Design review: a minibinder against a DUF6915 domain-containing protein

The binder covers a surface of the target, a DUF6915 domain-containing protein, that runs from a group of helices across a long loop to the C-terminal helix. This surface mixes aromatic and aliphatic side chains with charged ones. The 80-residue starting design meets it mainly through helices 1, 3 and 4. All structures and binding outcomes here are computed predictions, not measurements.

Target sequence: MSNSFYHAQSSARKWGGEPEDYIAIHEWIDASKAHFGDARHRALRHHTEGCWEAERVFGLTITVKKKNGMGELRVPVREIAEQHVFEDLGYIPSLADWLENMTLKTWMGGKVKKFMGREDVLNTVKKEAK

Starting binder: GKLSKKELEELLIKAFIQGAQGNEEYIEIFRELLEQYDGDLIDFYVELMLLVKDNGIKPSDEFLVKIANIFIEVAKERNQ

Folding the sequences together gives this model.
């Protein structure tokens, strides 16, 4: 029913177990989707650093039943997260890639206004940091 | 008094820039201010990222992950 469930199904097809074994990871990657209401939420976690952070949240691996039904397999959480990002974007960008390619797009309607005094704010921040 | 949206945005930007330049004490200040913010969170996030890009600021990956987590946490709390 959610995009996260489709990703969980994909995880189960790739590594075994059931979608329920994976759903928490995929919901975490998409955690802001329900709150932001558009695809821009992906800038928050759909990158290599987000996949790295999934390991901090869920541990290095999860354990699922093998596809043959005999025994268990430890699945790297980072690989589960990477498959999610790849399925959504067709590649796995870094945070740096997001920053370099982030621009004011026509669909943003010019909503990002220039911050008056950006140079002054930056100088103030440097001065206050000392 | 209660800060206006514009006043909060200015304080948020100041705290963000301080944190982006390595003053990690400002990350919690940023969180506390963002909890009071009532504007569109993803529009504001994009604005902050464009400020970073436009001003040549190079925050660490760890800092940016912490900021993203703060935005997600605040967004979740709004819906409680």

Each mutant is made from the parent sequence, the best design so far, and compared with it. Residues belong to the binder unless assigned to the target.

Mutant 1. Per the model, binding after Glu10Lys and Lys53Arg moves upward. In helix 3, Lys53 hydrogen-bonds to the backbone of target Glu100 and Met102. Arginine, with more hydrogen-bond donors, keeps both bonds and adds one to target Leu99. Lys10, in helix 1, only grazes target Thr124. Arginine looks the likelier contributor, but the pose shifts and neither substitution is isolated. Both carry forward.

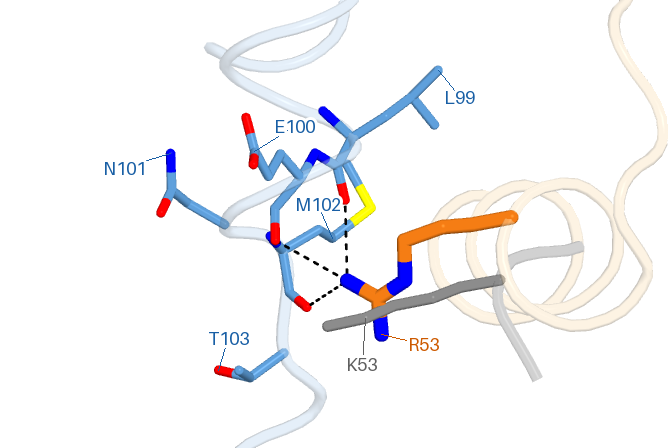
Lys53Arg beside target Leu99, Glu100 and Met102, with the old side chain gray, the new one orange and target residues blue. The close-ups each come from a single predicted structure, whose polar contacts are dashed; the description keeps to bonds found in a majority of the models.

Mutant 2. With Ile17Leu, Ala68Arg and Lys76Gln, the binder's predicted hold is far weaker, and no reliable pose emerges. In the parent sequence, Ile17 brushes target Val121, while Ala68 and Lys76 in helix 4 rest on target Leu44 and His35, respectively. A long, charged arginine may not fit where alanine meets a leucine.

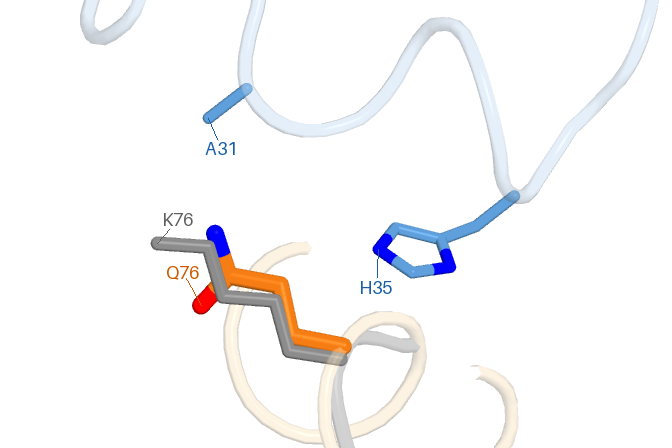
Lys76Gln near target Ala31 and His35, overlaid on the earlier pose.

Mutant 3. The Ile42Met, Leu50Val and Arg78Lys mutant is predicted to associate more readily than the parent sequence. In helix 3, Met42 keeps contact with target Phe36 and Arg40 but trades target Leu44 for His41, perhaps because an unbranched chain follows this surface better. Val50 retains target Leu104 and gives up target Met102, while position 78 has no lasting contact either way. All three are kept.

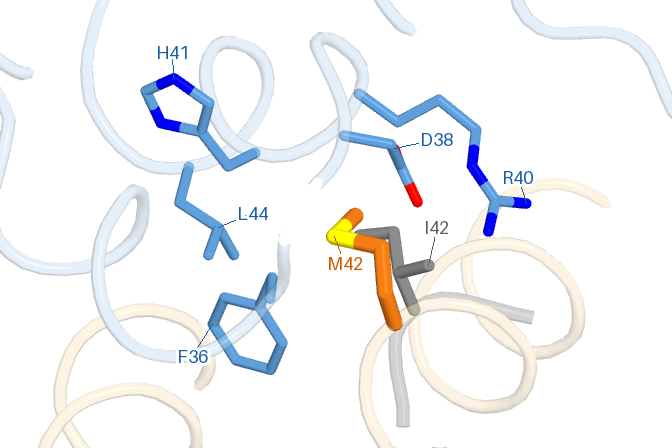
Ile42Met among target Phe36, Arg40, His41 and Leu44.

Mutant 4. After Leu48Glu and Leu51Ile, modelled binding falls sharply, and the binder cannot be placed with confidence. Neither helix 3 leucine touches the target consistently, so lost contacts do not explain the result. A charge at position 48 may disturb the binder's own packing.

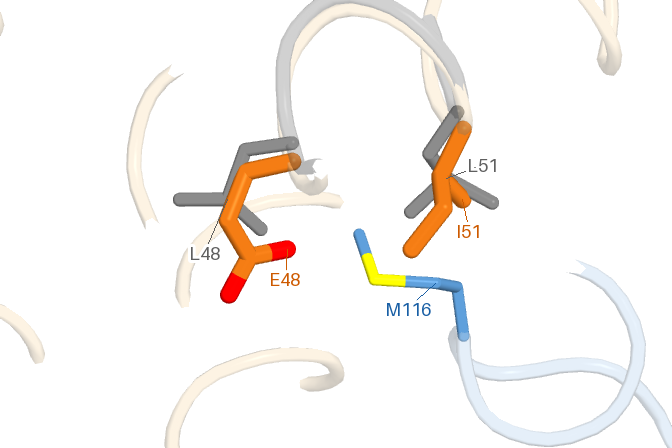
Leu48Glu and Leu51Ile with target Met116, overlaid on the earlier pose.

Mutant 5. With Ile13Tyr and Tyr45Leu, the computed hold is far weaker, leaving no dependable pose. In the parent sequence, Ile13 in helix 1 lies against target Met116, and Tyr45 in helix 3 against target Leu44. Added bulk at the first site or a missing ring at the second could spoil the fit.

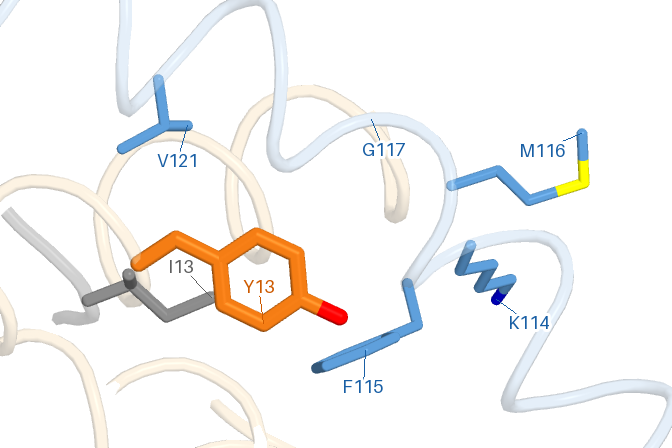
Ile13Tyr near target Phe115, Met116 and Val121.

Mutant 6. The Leu48Tyr, Arg53Trp and Phe71Trp mutant is expected to associate far less readily, and its placement is uncertain. Tryptophan is unlikely to reproduce the bonds from Arg53 to the backbone of target Leu99 and Met102. Leu48 has no regular target partner and Phe71 only skims target Phe36, so larger rings there may crowd the binder itself.

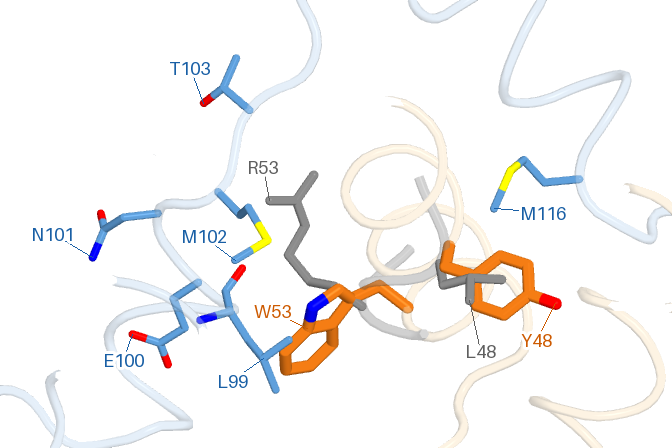
Arg53Trp and Leu48Tyr with target Leu99, Met102 and Met116, overlaid on the earlier pose.

Mutant 7. After Glu9Leu, Leu48Trp and Asn79Leu, predicted binding drops steeply, with no trustworthy pose. Of the original residues, only Asn79, at the end of helix 4, engages the target steadily, hydrogen-bonding to its His35. Leucine cannot make that bond, though replacing Leu48 is again a possible cause.

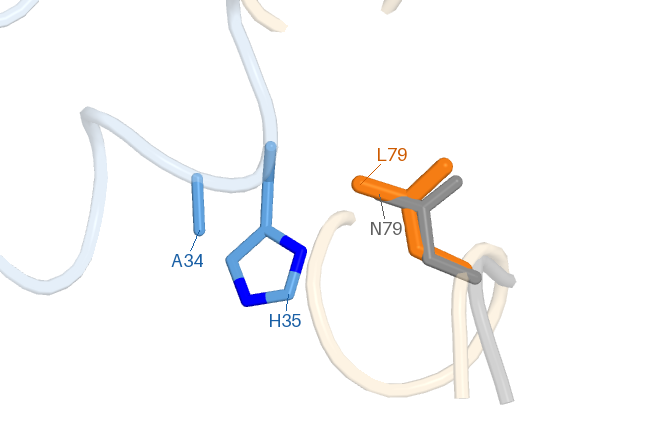
Asn79Leu beside target Ala34 and His35, overlaid on the earlier pose.

Mutant 8. With Tyr45Ile and Leu64Met, the modelled hold is far weaker. Ile45 scarcely reaches target Leu44, whereas Met64 in helix 4 preserves the contact with target Leu95, which points toward the lost ring. The pose shifts, and new contacts, including a salt bridge from Glu25 to target Arg118, do not compensate.

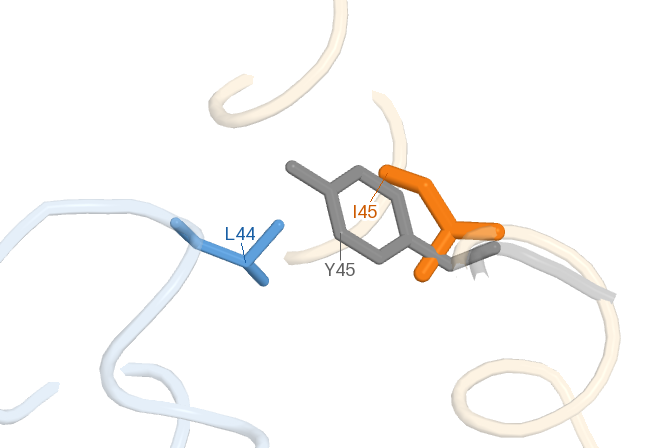
Tyr45Ile beside target Leu44, with the old binder overlaid on the new pose.

Mutant 9. The Tyr45Phe and Glu47Asp mutant associates less readily in the model. In a shifted pose, Phe45 covers target Ala43 and Leu44, while position 47, also in helix 3, moves from target Leu104 to Phe115. Ring packing survives, so the cost may lie in the missing hydroxyl or the shorter acid.

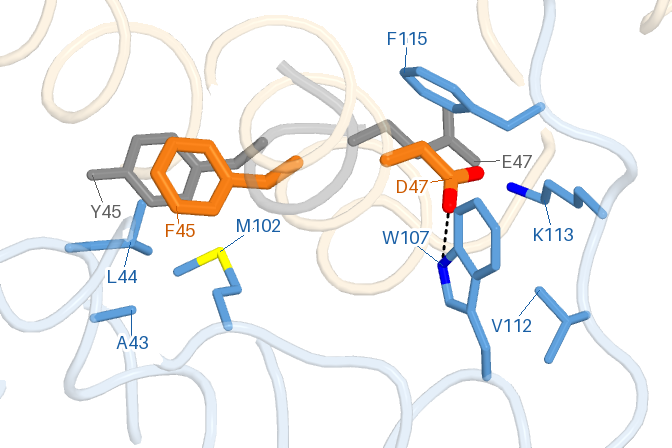
Tyr45Phe and Glu47Asp with target Ala43, Leu44 and Phe115.

Mutant 10. After Asp43Lys and Ala75Met, computed binding falls sharply, and no pose is convincing. Asp43 in helix 3 forms a salt bridge with target Arg40, which lysine would repel. Ala75 in helix 4 sits against target His35 and Phe36, where methionine may be too large. Either could account for the loss.

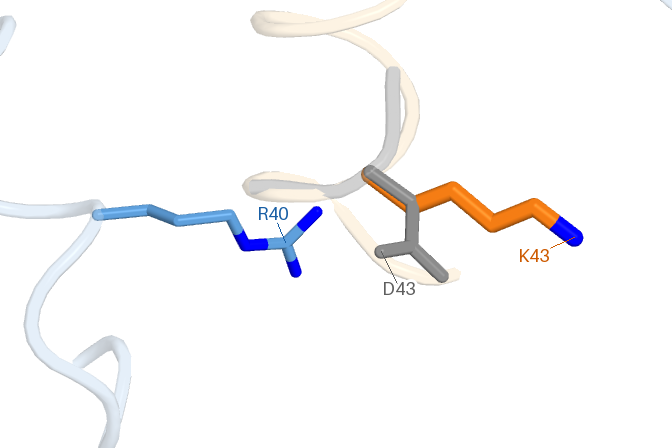
Asp43Lys beside target Arg40, overlaid on the earlier pose.

Mutant 11. With Lys10Val, Asp43Lys and Ala68Thr, the predicted hold is far weaker and the pose unresolved. Branched side chains replace Lys10, which now lies on target Val121, and Ala68, which meets target Leu44. The repeated charge reversal opposite target Arg40 is a natural suspect, though it is not tested alone.

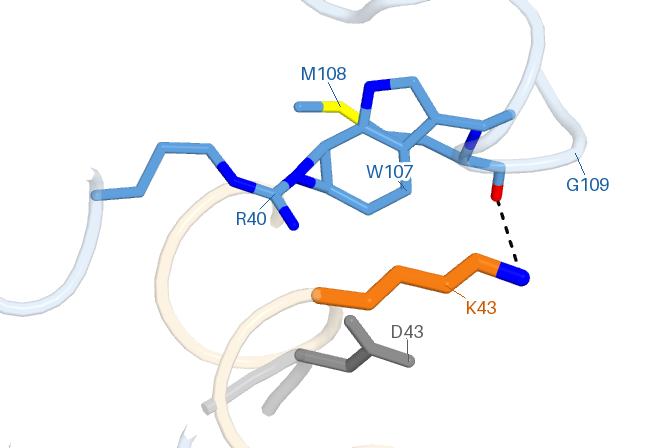
Asp43Lys with target Arg40, Trp107 and Met108.

Mutant 12. The Val46Ile and Glu47Ser mutant is predicted to associate about as readily as the parent sequence. In helix 3, position 46 switches from target Met102 to Arg40, and Ser47 only brushes target Leu104 and Met108. Met42 gains target Leu44. Gains and losses may cancel, and neither substitution is kept.

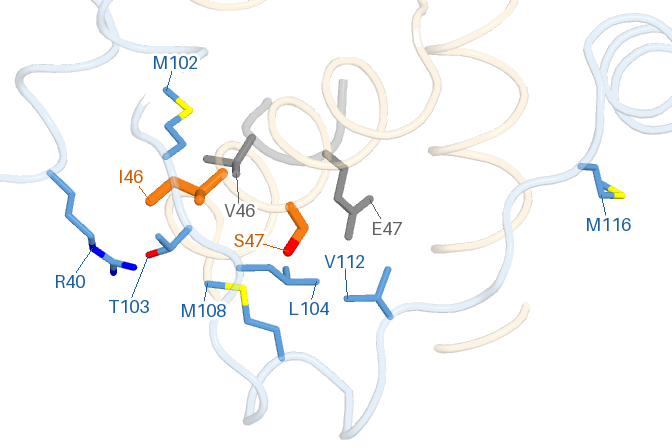
Val46Ile and Glu47Ser with target Arg40, Met102, Leu104 and Met108.

Mutant 13. After Lys5Glu and Lys76Ala, modelled binding rises. Position 5 in helix 1 has no stable contact before or after, and Ala76 still meets target His35, so a long side chain seems unnecessary there. The gains appear elsewhere: Tyr37 hydrogen-bonds to target Lys111, Asp43 reaches target Met108, and Leu51 reaches target Val112. The effect may be indirect, and both substitutions carry forward.

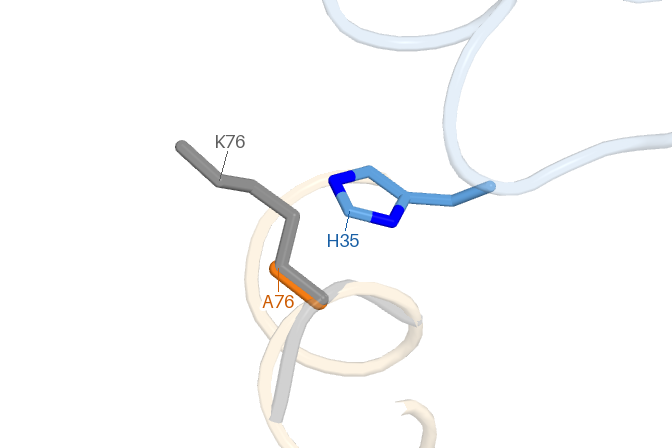
Lys76Ala beside target His35, with the old binder overlaid on the new pose.

Mutant 14. With Glu9Lys and Arg53Tyr, the expected hold is far weaker. Glu9 in helix 1 now has a salt bridge to target Lys111, which lysine forfeits. Tyr53 merely grazes target Glu100, giving up the backbone bonds to target Leu99 and Met102. The pose moves and Tyr37 loses its hydrogen bond, so several polar losses probably contribute.

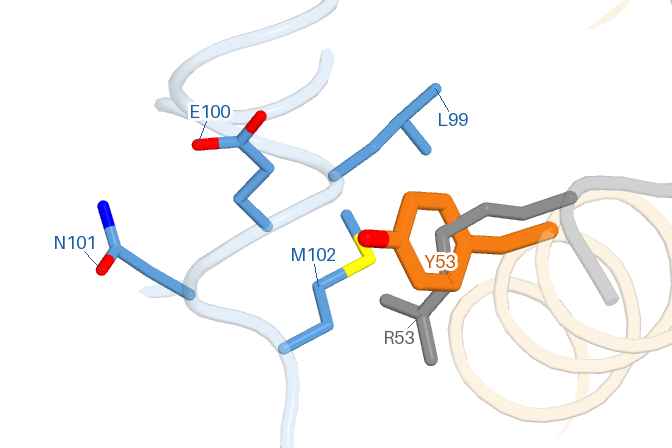
Arg53Tyr beside target Leu99, Glu100 and Met102.

Mutant 15. The Glu25Leu and Met42Ile mutant is computed to associate less readily. Position 25 in helix 2 loses a marginal contact with target Leu122. Ile42 returns from target His41 to Leu44 as the pose shifts. This mirrors mutant 3 and supports a preference for methionine, although both comparisons involve other substitutions.

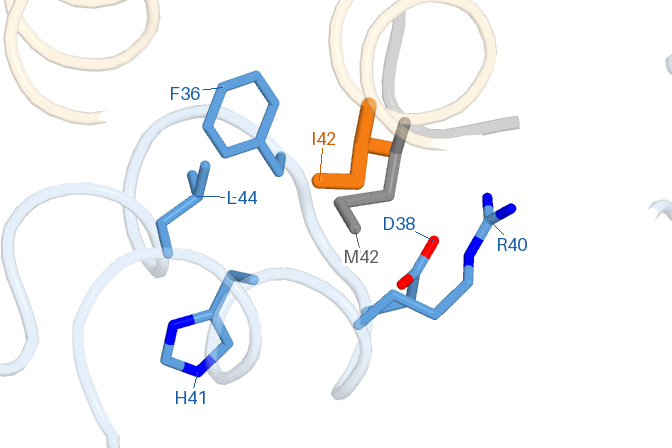
Met42Ile among target Phe36, Arg40, His41 and Leu44.

Mutant 16. After Tyr45Phe, Glu47Gln and Arg53Lys, predicted binding moves downward. Phe45 stays on target Leu44 in an altered pose, while position 47 leaves target Leu104 and Met108 for target Val112 and Phe115. Lys53 lies against target Leu99 and Glu100 without arginine's backbone bonds, suggesting that positive charge alone is insufficient.

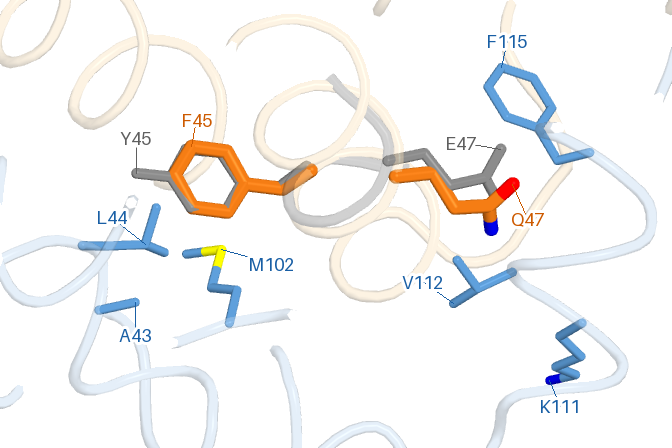
Glu47Gln and Tyr45Phe with target Leu44, Val112 and Phe115, the old binder overlaid on the new pose.

Mutant 17. With Glu47Ser and Arg53Lys, the modelled hold is weaker. The pose shifts, and Ser47 keeps target Met108 but loses target Leu104. Lys53 bonds to the backbone of target Met102 but not of target Leu99. Since Glu47Ser is tolerated in mutant 12, losing arginine is the likelier cause, though the backgrounds differ.

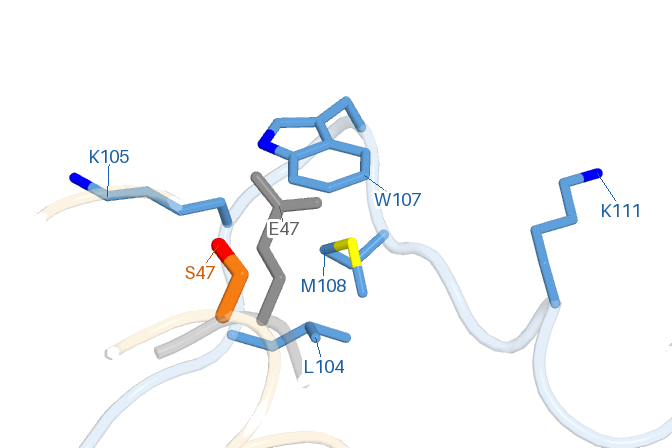
Glu47Ser near target Leu104, Trp107 and Met108.

Mutant 18. The Glu9Ile and Gly39Ala mutant is predicted to associate more readily. Position 9 exchanges its salt bridge with target Lys111 for nonpolar contact with target Phe115, and Ala39, in a loop, just reaches target Lys114. The pose adjusts, bringing Ile13 onto target Val121, and Lys14 and Ile17 onto target Glu128. Better seating of helix 1 may outweigh losing the contacts gained in mutant 13. Both substitutions are kept.

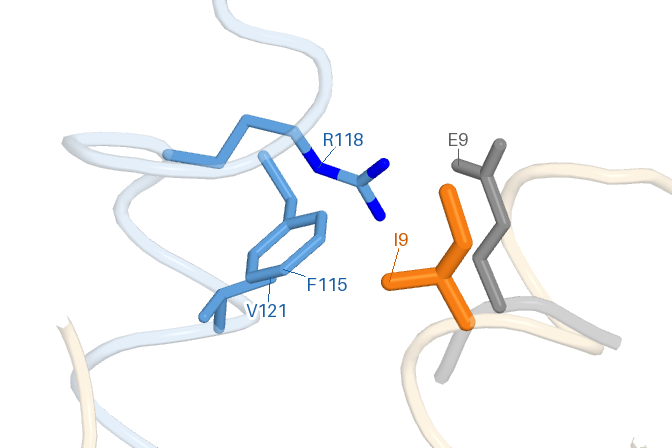
Glu9Ile with target Phe115, Arg118 and Val121, the old binder overlaid on the new pose.

Mutant 19. After Tyr45Glu and Ile72Tyr, computed binding drops steeply, with no credible pose. Glutamate would put a charge where Tyr45 meets the nonpolar target residues Leu44 and Met102. Ile72 in helix 4 nestles among target Ala31, Ser32, Leu44 and Arg45, where tyrosine may lack room.

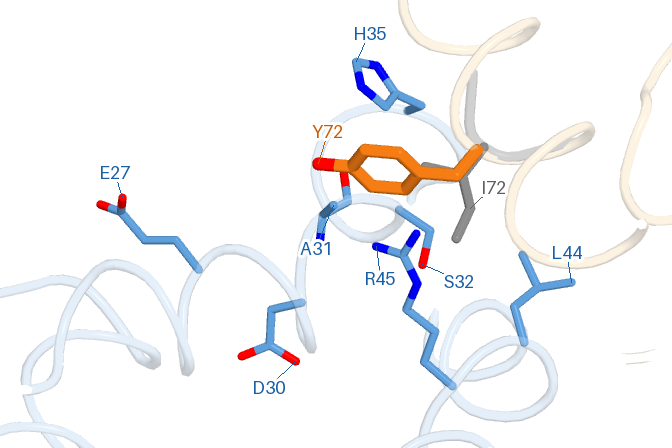
Ile72Tyr among target Ala31, Ser32, Leu44 and Arg45, overlaid on the earlier pose.

The best design overall is mutant 18, which has a confidently modelled interface and is predicted to bind far better than the start. It carries Lys5Glu, Glu9Ile, Glu10Lys, Gly39Ala, Ile42Met, Leu50Val, Lys53Arg, Lys76Ala and Arg78Lys.

Final binder: GKLSEKELIKLLIKAFIQGAQGNEEYIEIFRELLEQYDADLMDFYVELMVLVRDNGIKPSDEFLVKIANIFIEVAAEKNQ

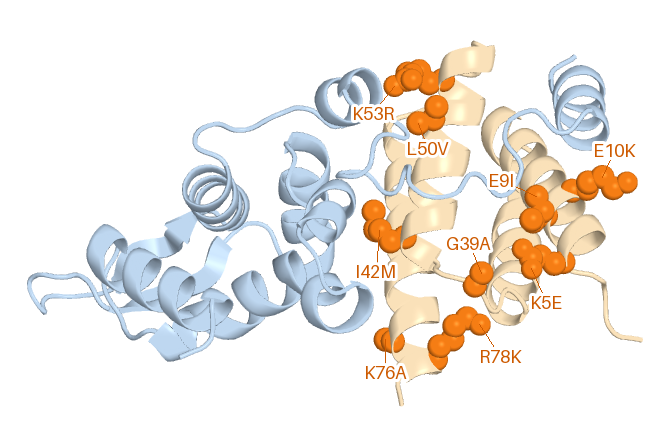
The whole final complex, with the target pale blue, the binder pale orange and side chains that differ from the start as orange spheres.

The predictions favor a binder whose helix 3 combines nonpolar packing with hydrogen bonds to the target's backbone. They favor flexible Met42 against target Phe36, Arg40 and His41, acidic Asp43 opposite target Arg40, and aromatic Tyr45 over target Leu44 and Met102. Arginine is preferred at position 53, where it bonds to the backbone of target Leu99, Glu100 and Met102. In the final pose, Glu47 also bonds to the backbone of target Lys114, Phe115 and Met116, although serine is tolerated in an earlier design.

On the flanks, the predictions favor nonpolar Ile9, Ile13 and Ile17 along target Phe115, Val121 and Val125. In helix 4 they favor compact Ala68, Ile72, Ala75 and Ala76 around target Leu44 and His35, with polar Asn79 bonding to that histidine.

They argue against a positive charge at position 43, replacing Tyr45 or Arg53, and adding bulk at positions 68, 72 or 75. Leu48 also seems best left alone, despite lacking a steady target contact. Every mutant combines substitutions, so each of these preferences remains an inference.